Student: The target is a ribonuclease from Verrucomicrobiota: MSNPARIVLLADFDREYLGGRSFVLGIDEAGRGALAGPVCAGAVAVSAGLYSSVAALSSLRVLNDSKQLSREARESVYGELEKLKAAGLLDFEAAFAEVAEIEKLNILAATQIAMARAAGALNARLGLNLARAGAAATLFGESPLDISKAQVIIDGREMKKFPYAHMAAVKGDARSLAVAAASVVAKVSRDRLMEALAPKYPRFGFEKHKGYGTAAHLQSLMLFGPTPEHRKSFLKKLRPDEFSGIAEQGTLF

The starting minibinder is: SEARNRRIMAEMAEFLRRGSEEGDREARRRAYALGQEHPAVFQRFMRKFRRIFEIDEGEPVLPEDL

A model of the two together, with the target as the first chain:
């Protein structure tokens, strides 16, 4: 009973963007700020029918920004998403961009590649006919957006190199049901990958910090040096001026 | 003492960078030793490190990565 109004607000946000379409496709990422491991994108295509199902909305009533949920709650929500997928009320996909891709390009480009992979998989599997970014109207006056079966919503700011037309929603993981679900898919999927990676590098504690720069992680770096999973380009940002205060005008920001 | 703390943090950053990027094992050992010798300064270093790398989930991404 604590949050029945919240799931309704999340659903109402998405309903405003359906526009007669069959789906809202929410996208979010996890691991963008980690020192090690791939970046993950989660994508969730929520059917119009789900927004009309009292039972389906009730099963997701604890849904929130993945960072606001405990690990146990995130895994429970992920289990409910699997049941709803089996019932045909939504579909979801996780995809990764590997450390080598982050290093070859940059973190923003790698994140958009992961998002494109996740959205592309759902596009093919559900026949969504997603409009391309910047696509012009046809000679008959039809926009590619008019024939797409899904409205795409990406958390945060516009992703200029993402190949499909989309809406950016600042704090979308707290506003959109599809984006909130995508945040859970991304976080659970990446956490599981980091847990599976941990035995290969047992001295680093990836099962606990998930590759983020905790004190324990830095101590492991100091003792053992970086692994192949470390994003070396991130480590190059360790400049003495940032820690002395001298670099206020020359900061990395 | 504030100036000393900033100097120690700058040394930690440089030694960690050399140890990680250049494979300098001696620099890694020095970074570790500084953290052990100055635990309160190490905690300050960690707070600043976290801001640079967005270690809190949901924080803005690092500007150089945008």
């Amino acid at each position: 009973m604590s949050n029945p109004a919240r799931i309704v607000l999340l659903a109402d946000f998405d309903r405003e963007y359906l526009g007669g379409r069959s789906f809202v496709l929410g996208i979010d990422e996890a691991g963008r700020g980690a020192l090690a491991g791939p970046v993950c994108a989660g994508a969730v295509a929520v059917s119009a029918g789900l927004y009309s199902s009292v039972a389906a909305l009730s099963s997701l009533r604890v849904l929130n920004d993945s960072k606001q949920l405990s690990r146990e709650a995130r895994e429970s929500v992920y289990g409910e998403l699997e049941k709803l997928k089996a019932a045909g009320l939504l579909d979801f996909e996780a995809a990764f961009a590997e450390v080598a891709e982050i290093e070859k390009l940059n973190i923003l480009a790698a994140t958009q590649i992961a998002m494109a992979r996740a959205a592309g998989a759902l596009n093919a599997r559900l026949g969504l006919n997603l409009a391309r970014a910047g696509a012009a109207a046809t000679l008959f006056g039809e926009s590619p957006l008019d024939i797409s079966k899904a409205q795409v919503i990406i958390d945060g700011r516009e992703m200029k190199k993402f190949p499909y037309a989309h809406m950016a929603a600042v704090k979308g993981d707290a506003r959109s049901l599809a984006v909130a679900a995508a945040s859970v898919v991304a976080k659970v999927s990446r956490d599981r990958l980091m847990e599976a990676l941990a035995p290969k590098y047992p001295r680093f504690g990836f099962e606990k910090h998930k590759g983020y720069g905790t004190a324990a992680h830095l101590q492991s770096l100091m003792l053992f040096g970086p692994t192949p999973e470390h994003r070396k380009s991130f480590l190059k940002k360790l400049r003495p001026d940032e820690f002395s205060g001298i670099a206020e005008q020359g900061t990395l920001f | 003492s504030e100036a000393r703390n900033r100097r120690i943090m700058a040394e930690m950053a440089e030694f960690l960078r050399r140890g990680s990027e250049e494979g300098d094992r001696e620099a890694r050992r020095r970074a570790y030793a500084l953290g052990q010798e100055h635990p309160a300064v190490f905690q300050r270093f960690m707070r600043k490190f976290r801001r640079i790398f967005e270690i809190d989930e949901g924080e803005p991404v690092l500007p150089e990565d945008l």

Where do they meet?

Tutor: Three binder helices cover a largely hydrophobic target surface that includes Leu35, Leu218, Met222, Phe234, Leu238 and Phe243. Every structure and binding outcome here comes from computation, not experiment.

Student: In the first trial, binder Arg28 touches target Met222 and Gly225, hydrogen-bonding to the Met222 backbone. How does Arg28Pro alter recognition?

Tutor: Predicted recognition worsens greatly, with no reliable pose. Proline cannot donate that bond and probably distorts the second helix.

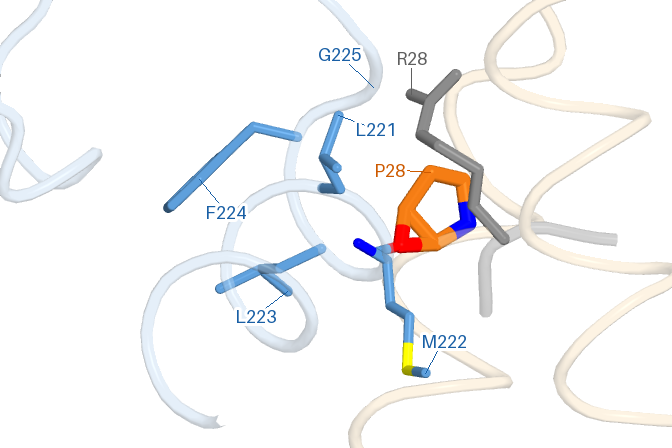
Arg28Pro near target Met222 and Gly225, with the old side chain gray, the new one orange and target residues blue. Only one of the repeated predictions is pictured each time, with dashes for its possible hydrogen bonds; the text follows the consensus of the predictions, so the two can differ.

Student: Binder Pro63 sits in a loop without steady target contact. Would Pro63Val compromise the hold?

Tutor: Unlikely; the modelled hold stays about the same. Valine finds no steady partner either, and the starting design remains the reference.

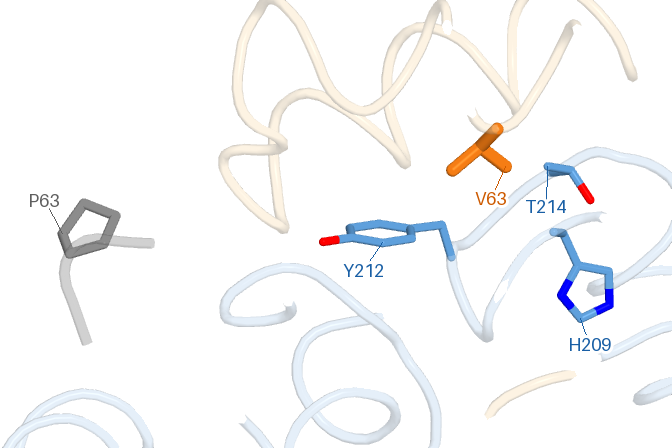
Pro63Val with target His209, Tyr212 and Thr214, the old binder overlaid on the new pose.

Student: Binder Tyr32 touches target Met222 and Leu223, while Phe49 meets target Leu35, Leu218, Leu238 and Phe243. Would Tyr32Leu with Phe49Val strengthen the grip?

Tutor: No, the predicted grip weakens, and the pose is uncertain. Smaller side chains may leave hydrophobic gaps, though either replacement could be responsible.

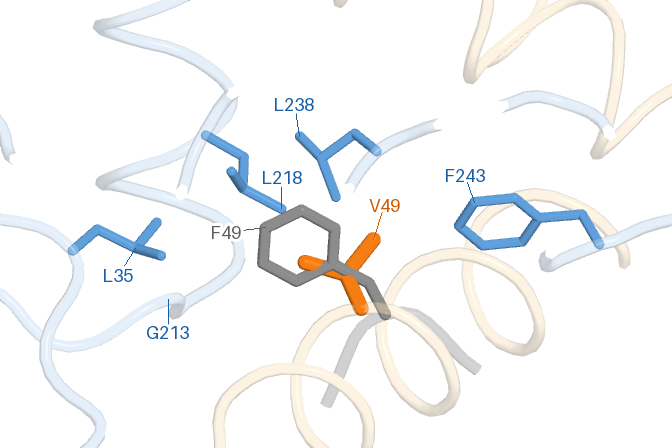
Phe49Val among target Leu35, Leu218, Leu238 and Phe243.

Student: Binder Phe42, in the third helix, rests against target Ala215 and Gln219. Should I expect Phe42Tyr to boost binding?

Tutor: No, expect a steep decline, with no dependable pose. The added hydroxyl may lack room or a hydrogen-bond partner.

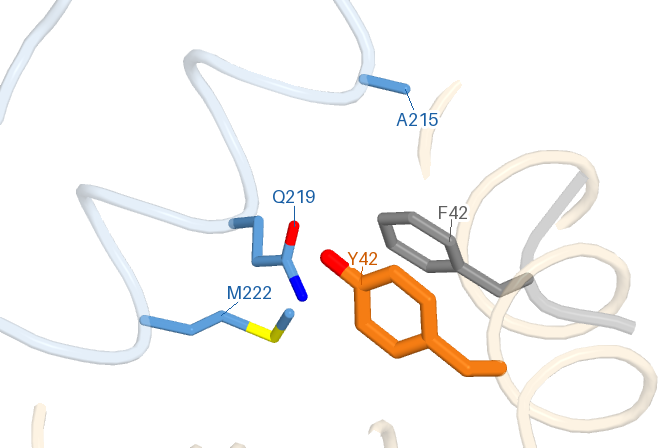
Phe42Tyr beside target Ala215, Gln219 and Met222.

Student: Binder Glu21 touches target Lys236, while binder Glu54 and Leu66 lack steady contacts. How do Glu21Asp, Glu54Arg and Leu66Phe alter recognition?

Tutor: Predicted recognition improves greatly, making this the reference. The pose shifts: Asp21 has no steady contact, Arg54 grazes target Tyr212, and the terminal Phe66 meets target Phe234. Aromatic packing may help, but no replacement is tested alone.

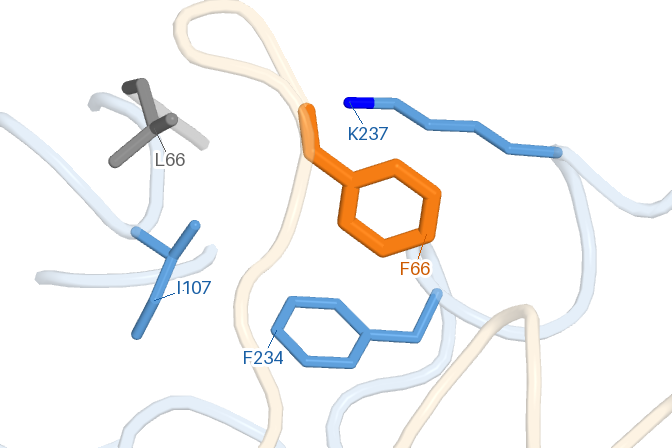
Leu66Phe near target Ile107, Phe234 and Lys237, the old binder overlaid on the new pose.

Student: In the binder's third helix, Phe53 contacts target Leu35, Phe234 and Leu238, and Glu57 brushes target Lys67. Would Phe53Leu with Glu57Ser compromise the hold?

Tutor: Unlikely; the computed hold tightens, and both join the reference. The pose shifts again, with Leu53 still against Leu35 and Phe234. Ser57 hydrogen-bonds to target Arg32 and Gly33 and touches target Ile107. A small polar residue plausibly suits that loop's backbone, though leucine may contribute too.

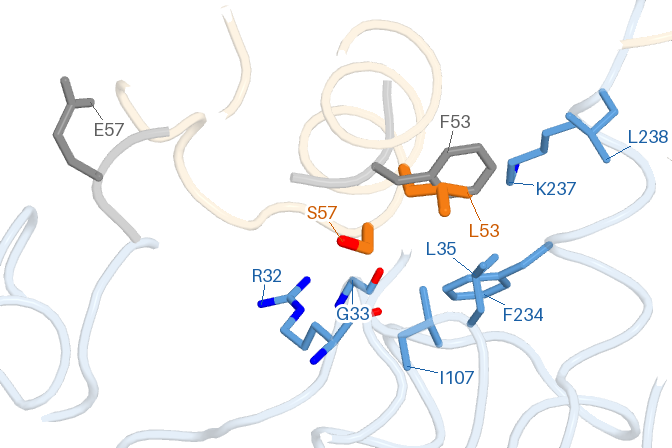
Phe53Leu and Glu57Ser with target Arg32, Gly33, Leu35 and Phe234.

Student: Binder Asp21 now touches target Lys236, and binder Arg28 still bonds to target Met222. Would Asp21Trp with Arg28Gln strengthen the grip?

Tutor: No, the predicted grip is far weaker. Trp21 lies against target Gly225 and Pro226, while Gln28 bonds to the backbone of target Met222 and Leu223. Binder Ser20 loses target Pro226 and Leu235, so the pair may disturb neighbouring packing.

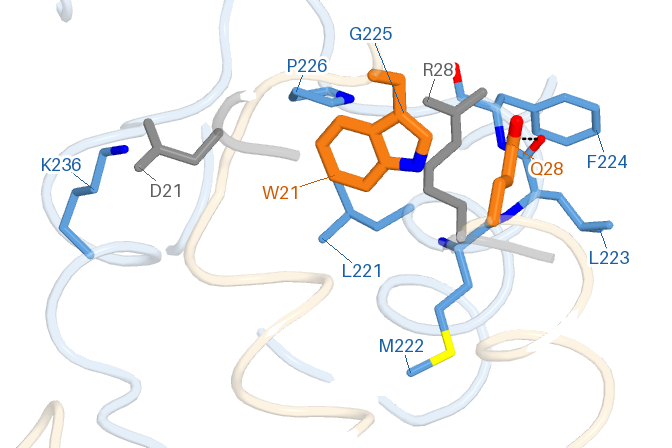
Asp21Trp and Arg28Gln near target Met222, Leu223, Pro226 and Lys236.

Student: Binder Gln36 grazes target Gln219, and Phe42 now contacts target Ala215, Leu218, Gln219 and Met222. Should I expect a boost from Gln36Asn with Phe42Tyr?

Tutor: No, expect a large drop, without a reliable pose. Tyrosine's earlier result suggests it could account for this alone.

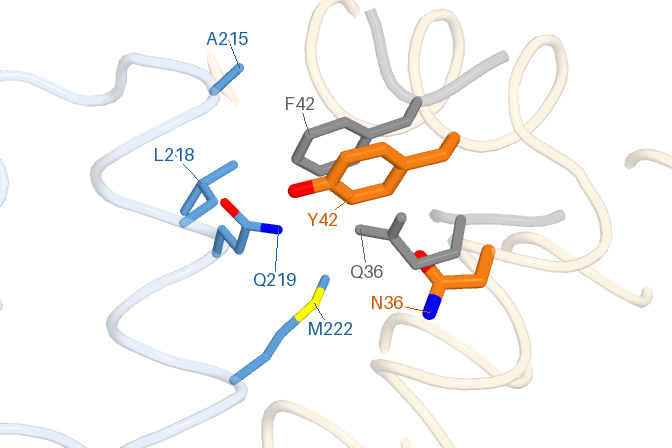
Gln36Asn and Phe42Tyr beside target Ala215, Leu218, Gln219 and Met222.

Student: Binder Gly19 just reaches target Pro226, and Phe45 lies against target Leu218, Leu238 and Phe243. How do Gly19Gln and Phe45Tyr alter recognition?

Tutor: Modelled recognition worsens sharply, leaving the pose unresolved. Glutamine might crowd its neighbours, or the hydroxyl might suit that hydrophobic patch poorly.

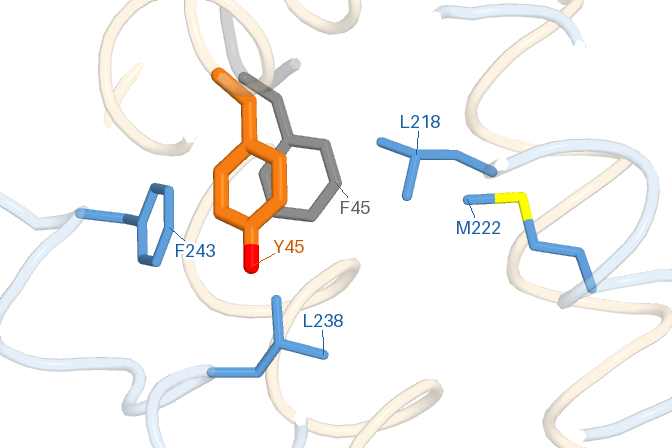
Phe45Tyr near target Leu218, Leu238 and Phe243, overlaid on the reference pose.

Student: Binder Ala31 and Tyr32 both touch target Met222, with Tyr32 also reaching target Gln219 and Leu223. Would Ala31Tyr with Tyr32Val compromise the hold?

Tutor: Yes, the predicted hold loosens. Tyr31 contacts target Leu218 and Met222, but Val32 only skims Met222 and Leu223. The new ring may not compensate for the lost one.

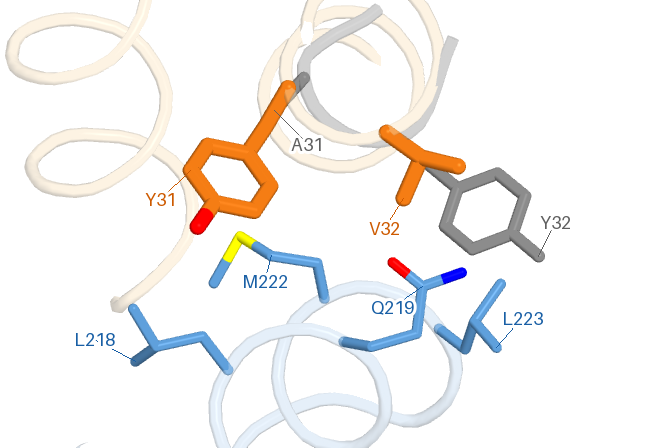
Ala31Tyr and Tyr32Val with target Leu218, Gln219, Met222 and Leu223.

Student: Binder Arg28 bonds to target Met222. Binder Lys48 contacts target Glu242 and Phe243 and forms a salt bridge with Glu248, as binder Asp56 does with target Lys237. Would Arg28Gln, Lys48Leu and Asp56Glu strengthen the grip?

Tutor: No, the computed grip weakens greatly, with no trustworthy pose. Removing two positive side chains may cost polar contacts, but the three effects cannot be separated.

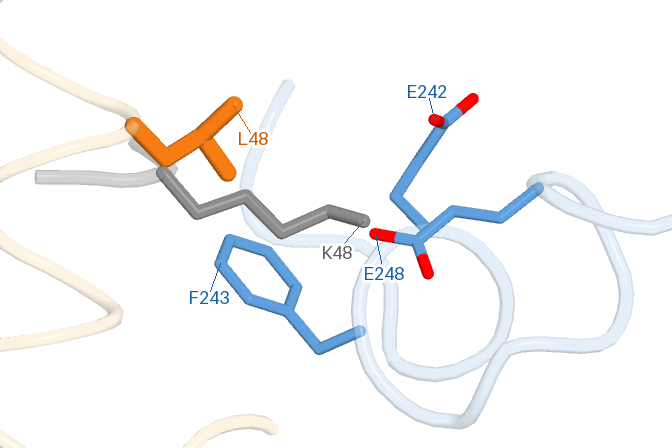
Lys48Leu near target Glu242, Phe243 and Glu248, overlaid on the reference pose.

Student: Binder Asp21, in the first helix, touches target Lys236. Should I expect Asp21Pro to boost binding?

Tutor: No, expect a severe decline. Pro21 only brushes target Phe224, Gly225 and Pro226, and binder Ser20 loses packing. Proline probably disturbs this end of the helix.

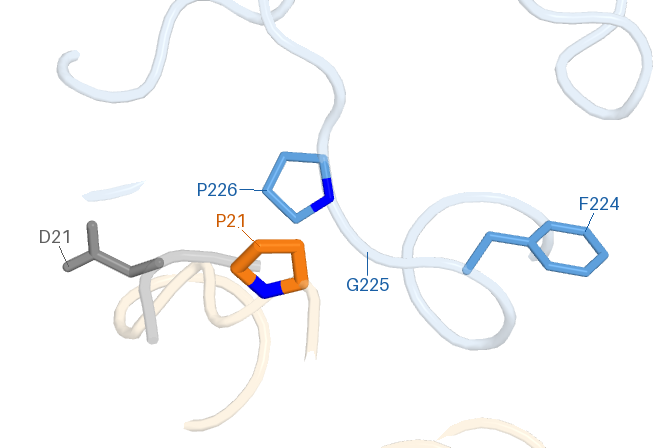
Asp21Pro beside target Phe224, Gly225 and Pro226, the old binder overlaid on the new pose.

Student: Binder Phe49 sits among target Leu35, Leu218, Lys237, Leu238 and Phe243, and Arg50 touches target Gly213. How do Phe49Glu and Arg50Pro alter recognition?

Tutor: Predicted recognition is far worse, and no clear pose emerges. A buried charge and a proline within the helix are both plausible causes.

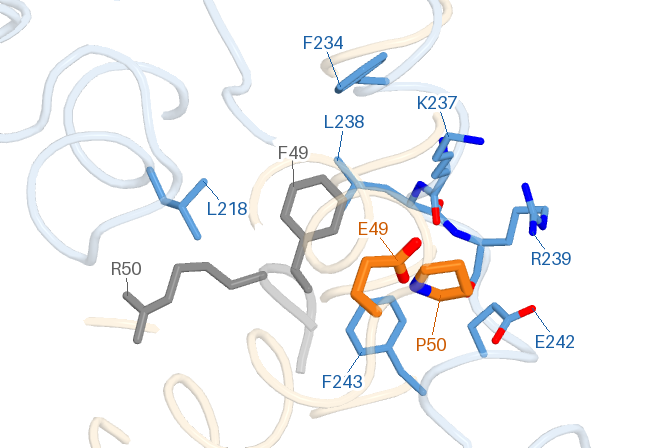
Phe49Glu and Arg50Pro near target Leu218, Leu238 and Phe243, overlaid on the reference pose.

Student: Back at binder Asp21, against target Lys236, would Asp21Leu compromise the hold?

Tutor: Unlikely; the modelled hold tightens, and this becomes the reference. Leu21 contacts target Lys232, Leu235 and Lys236, while binder Arg17 gains a hydrogen bond to the Lys236 backbone. Leucine probably suits both Leu235 and the lysines' hydrocarbon stems.

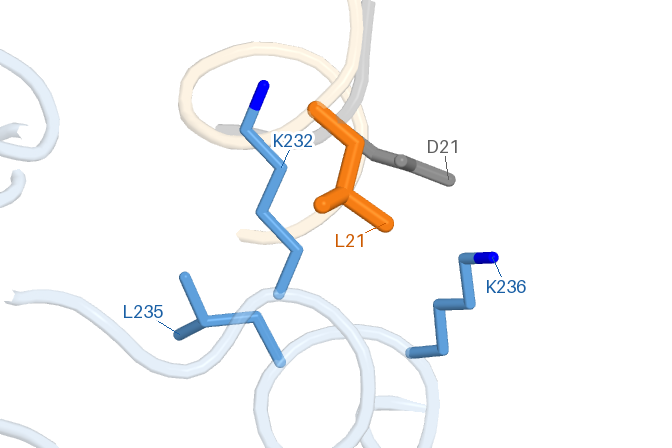
Asp21Leu with target Lys232, Leu235 and Lys236.

Student: Binder Gly35, in the second helix, has no steady contact, while Met46 touches target Thr214, Ala215 and Leu218. Would Gly35Ala with Met46Ala strengthen the grip?

Tutor: Yes, predicted binding strengthens, and both enter the reference. Ala35 reaches target Met222, and Ala46 keeps only Ala215. Replacing glycine may steady the helix, and trimming methionine may allow a closer fit, but neither effect is isolated.

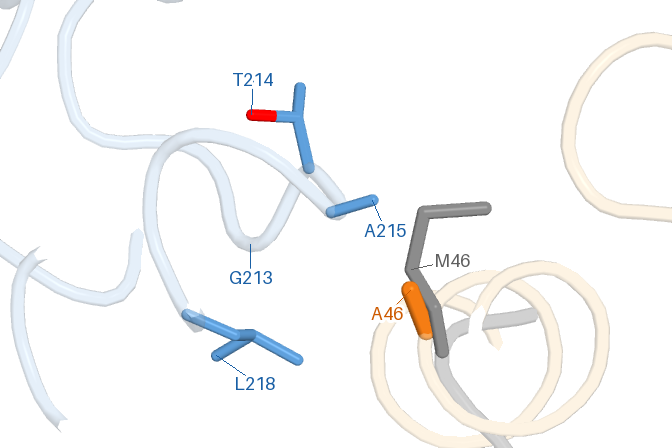
Met46Ala beside target Thr214, Ala215 and Leu218.

Student: With binder Ala46 against target Ala215, should I expect Ala46Ser to boost binding?

Tutor: No, expect a large decline, with the pose uncertain. Methionine and alanine are both nonpolar, so a hydroxyl may be costly to bury here.

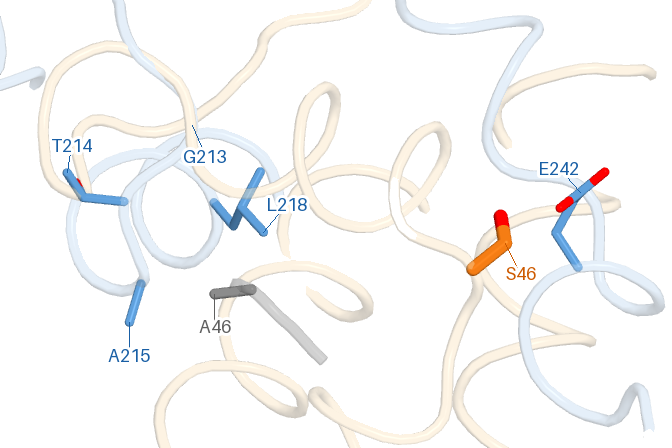
Ala46Ser near target Thr214, Ala215 and Leu218, overlaid on the reference pose.

Student: Which design ranks best overall?

Tutor: The one carrying Glu21Leu, Gly35Ala, Met46Ala, Phe53Leu, Glu54Arg, Glu57Ser and Leu66Phe. It is predicted to bind far better than the start, with a confidently modelled interface: SEARNRRIMAEMAEFLRRGSLEGDREARRRAYALAQEHPAVFQRFARKFRRILRIDSGEPVLPEDF

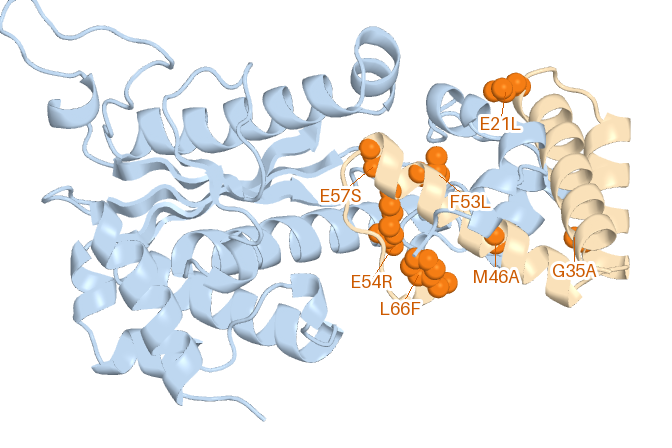
The whole final complex, with the target pale blue, the binder pale orange and side chains that differ from the start as orange spheres.

Student: What does this target want from a binder?

Tutor: The predictions favor a hydrophobic centre, with binder Phe42, Phe45 and Phe49 covering the patch around target Leu218, Leu238 and Phe243, and a small nonpolar Ala46 against target Ala215. Binder Arg28, Ala31, Tyr32 and Ala35 surround target Met222, with the arginine bonding to its backbone.

At the edges, they favor binder Leu21 against target Leu235 and its neighbouring lysines, and the Leu53 and Ser57 pair by the target loop from Arg32 to Leu35. The best design also keeps binder Lys48 bonded to target Glu242 and binder Asp56 paired with target Lys237.

They disfavor proline at binder positions 21 and 28 and hydroxyls at 42 and 46. Shrinking the aromatics at 32 and 49, or adding polarity at 45 and 49, also looks unfavorable, though that evidence comes only from combined replacements.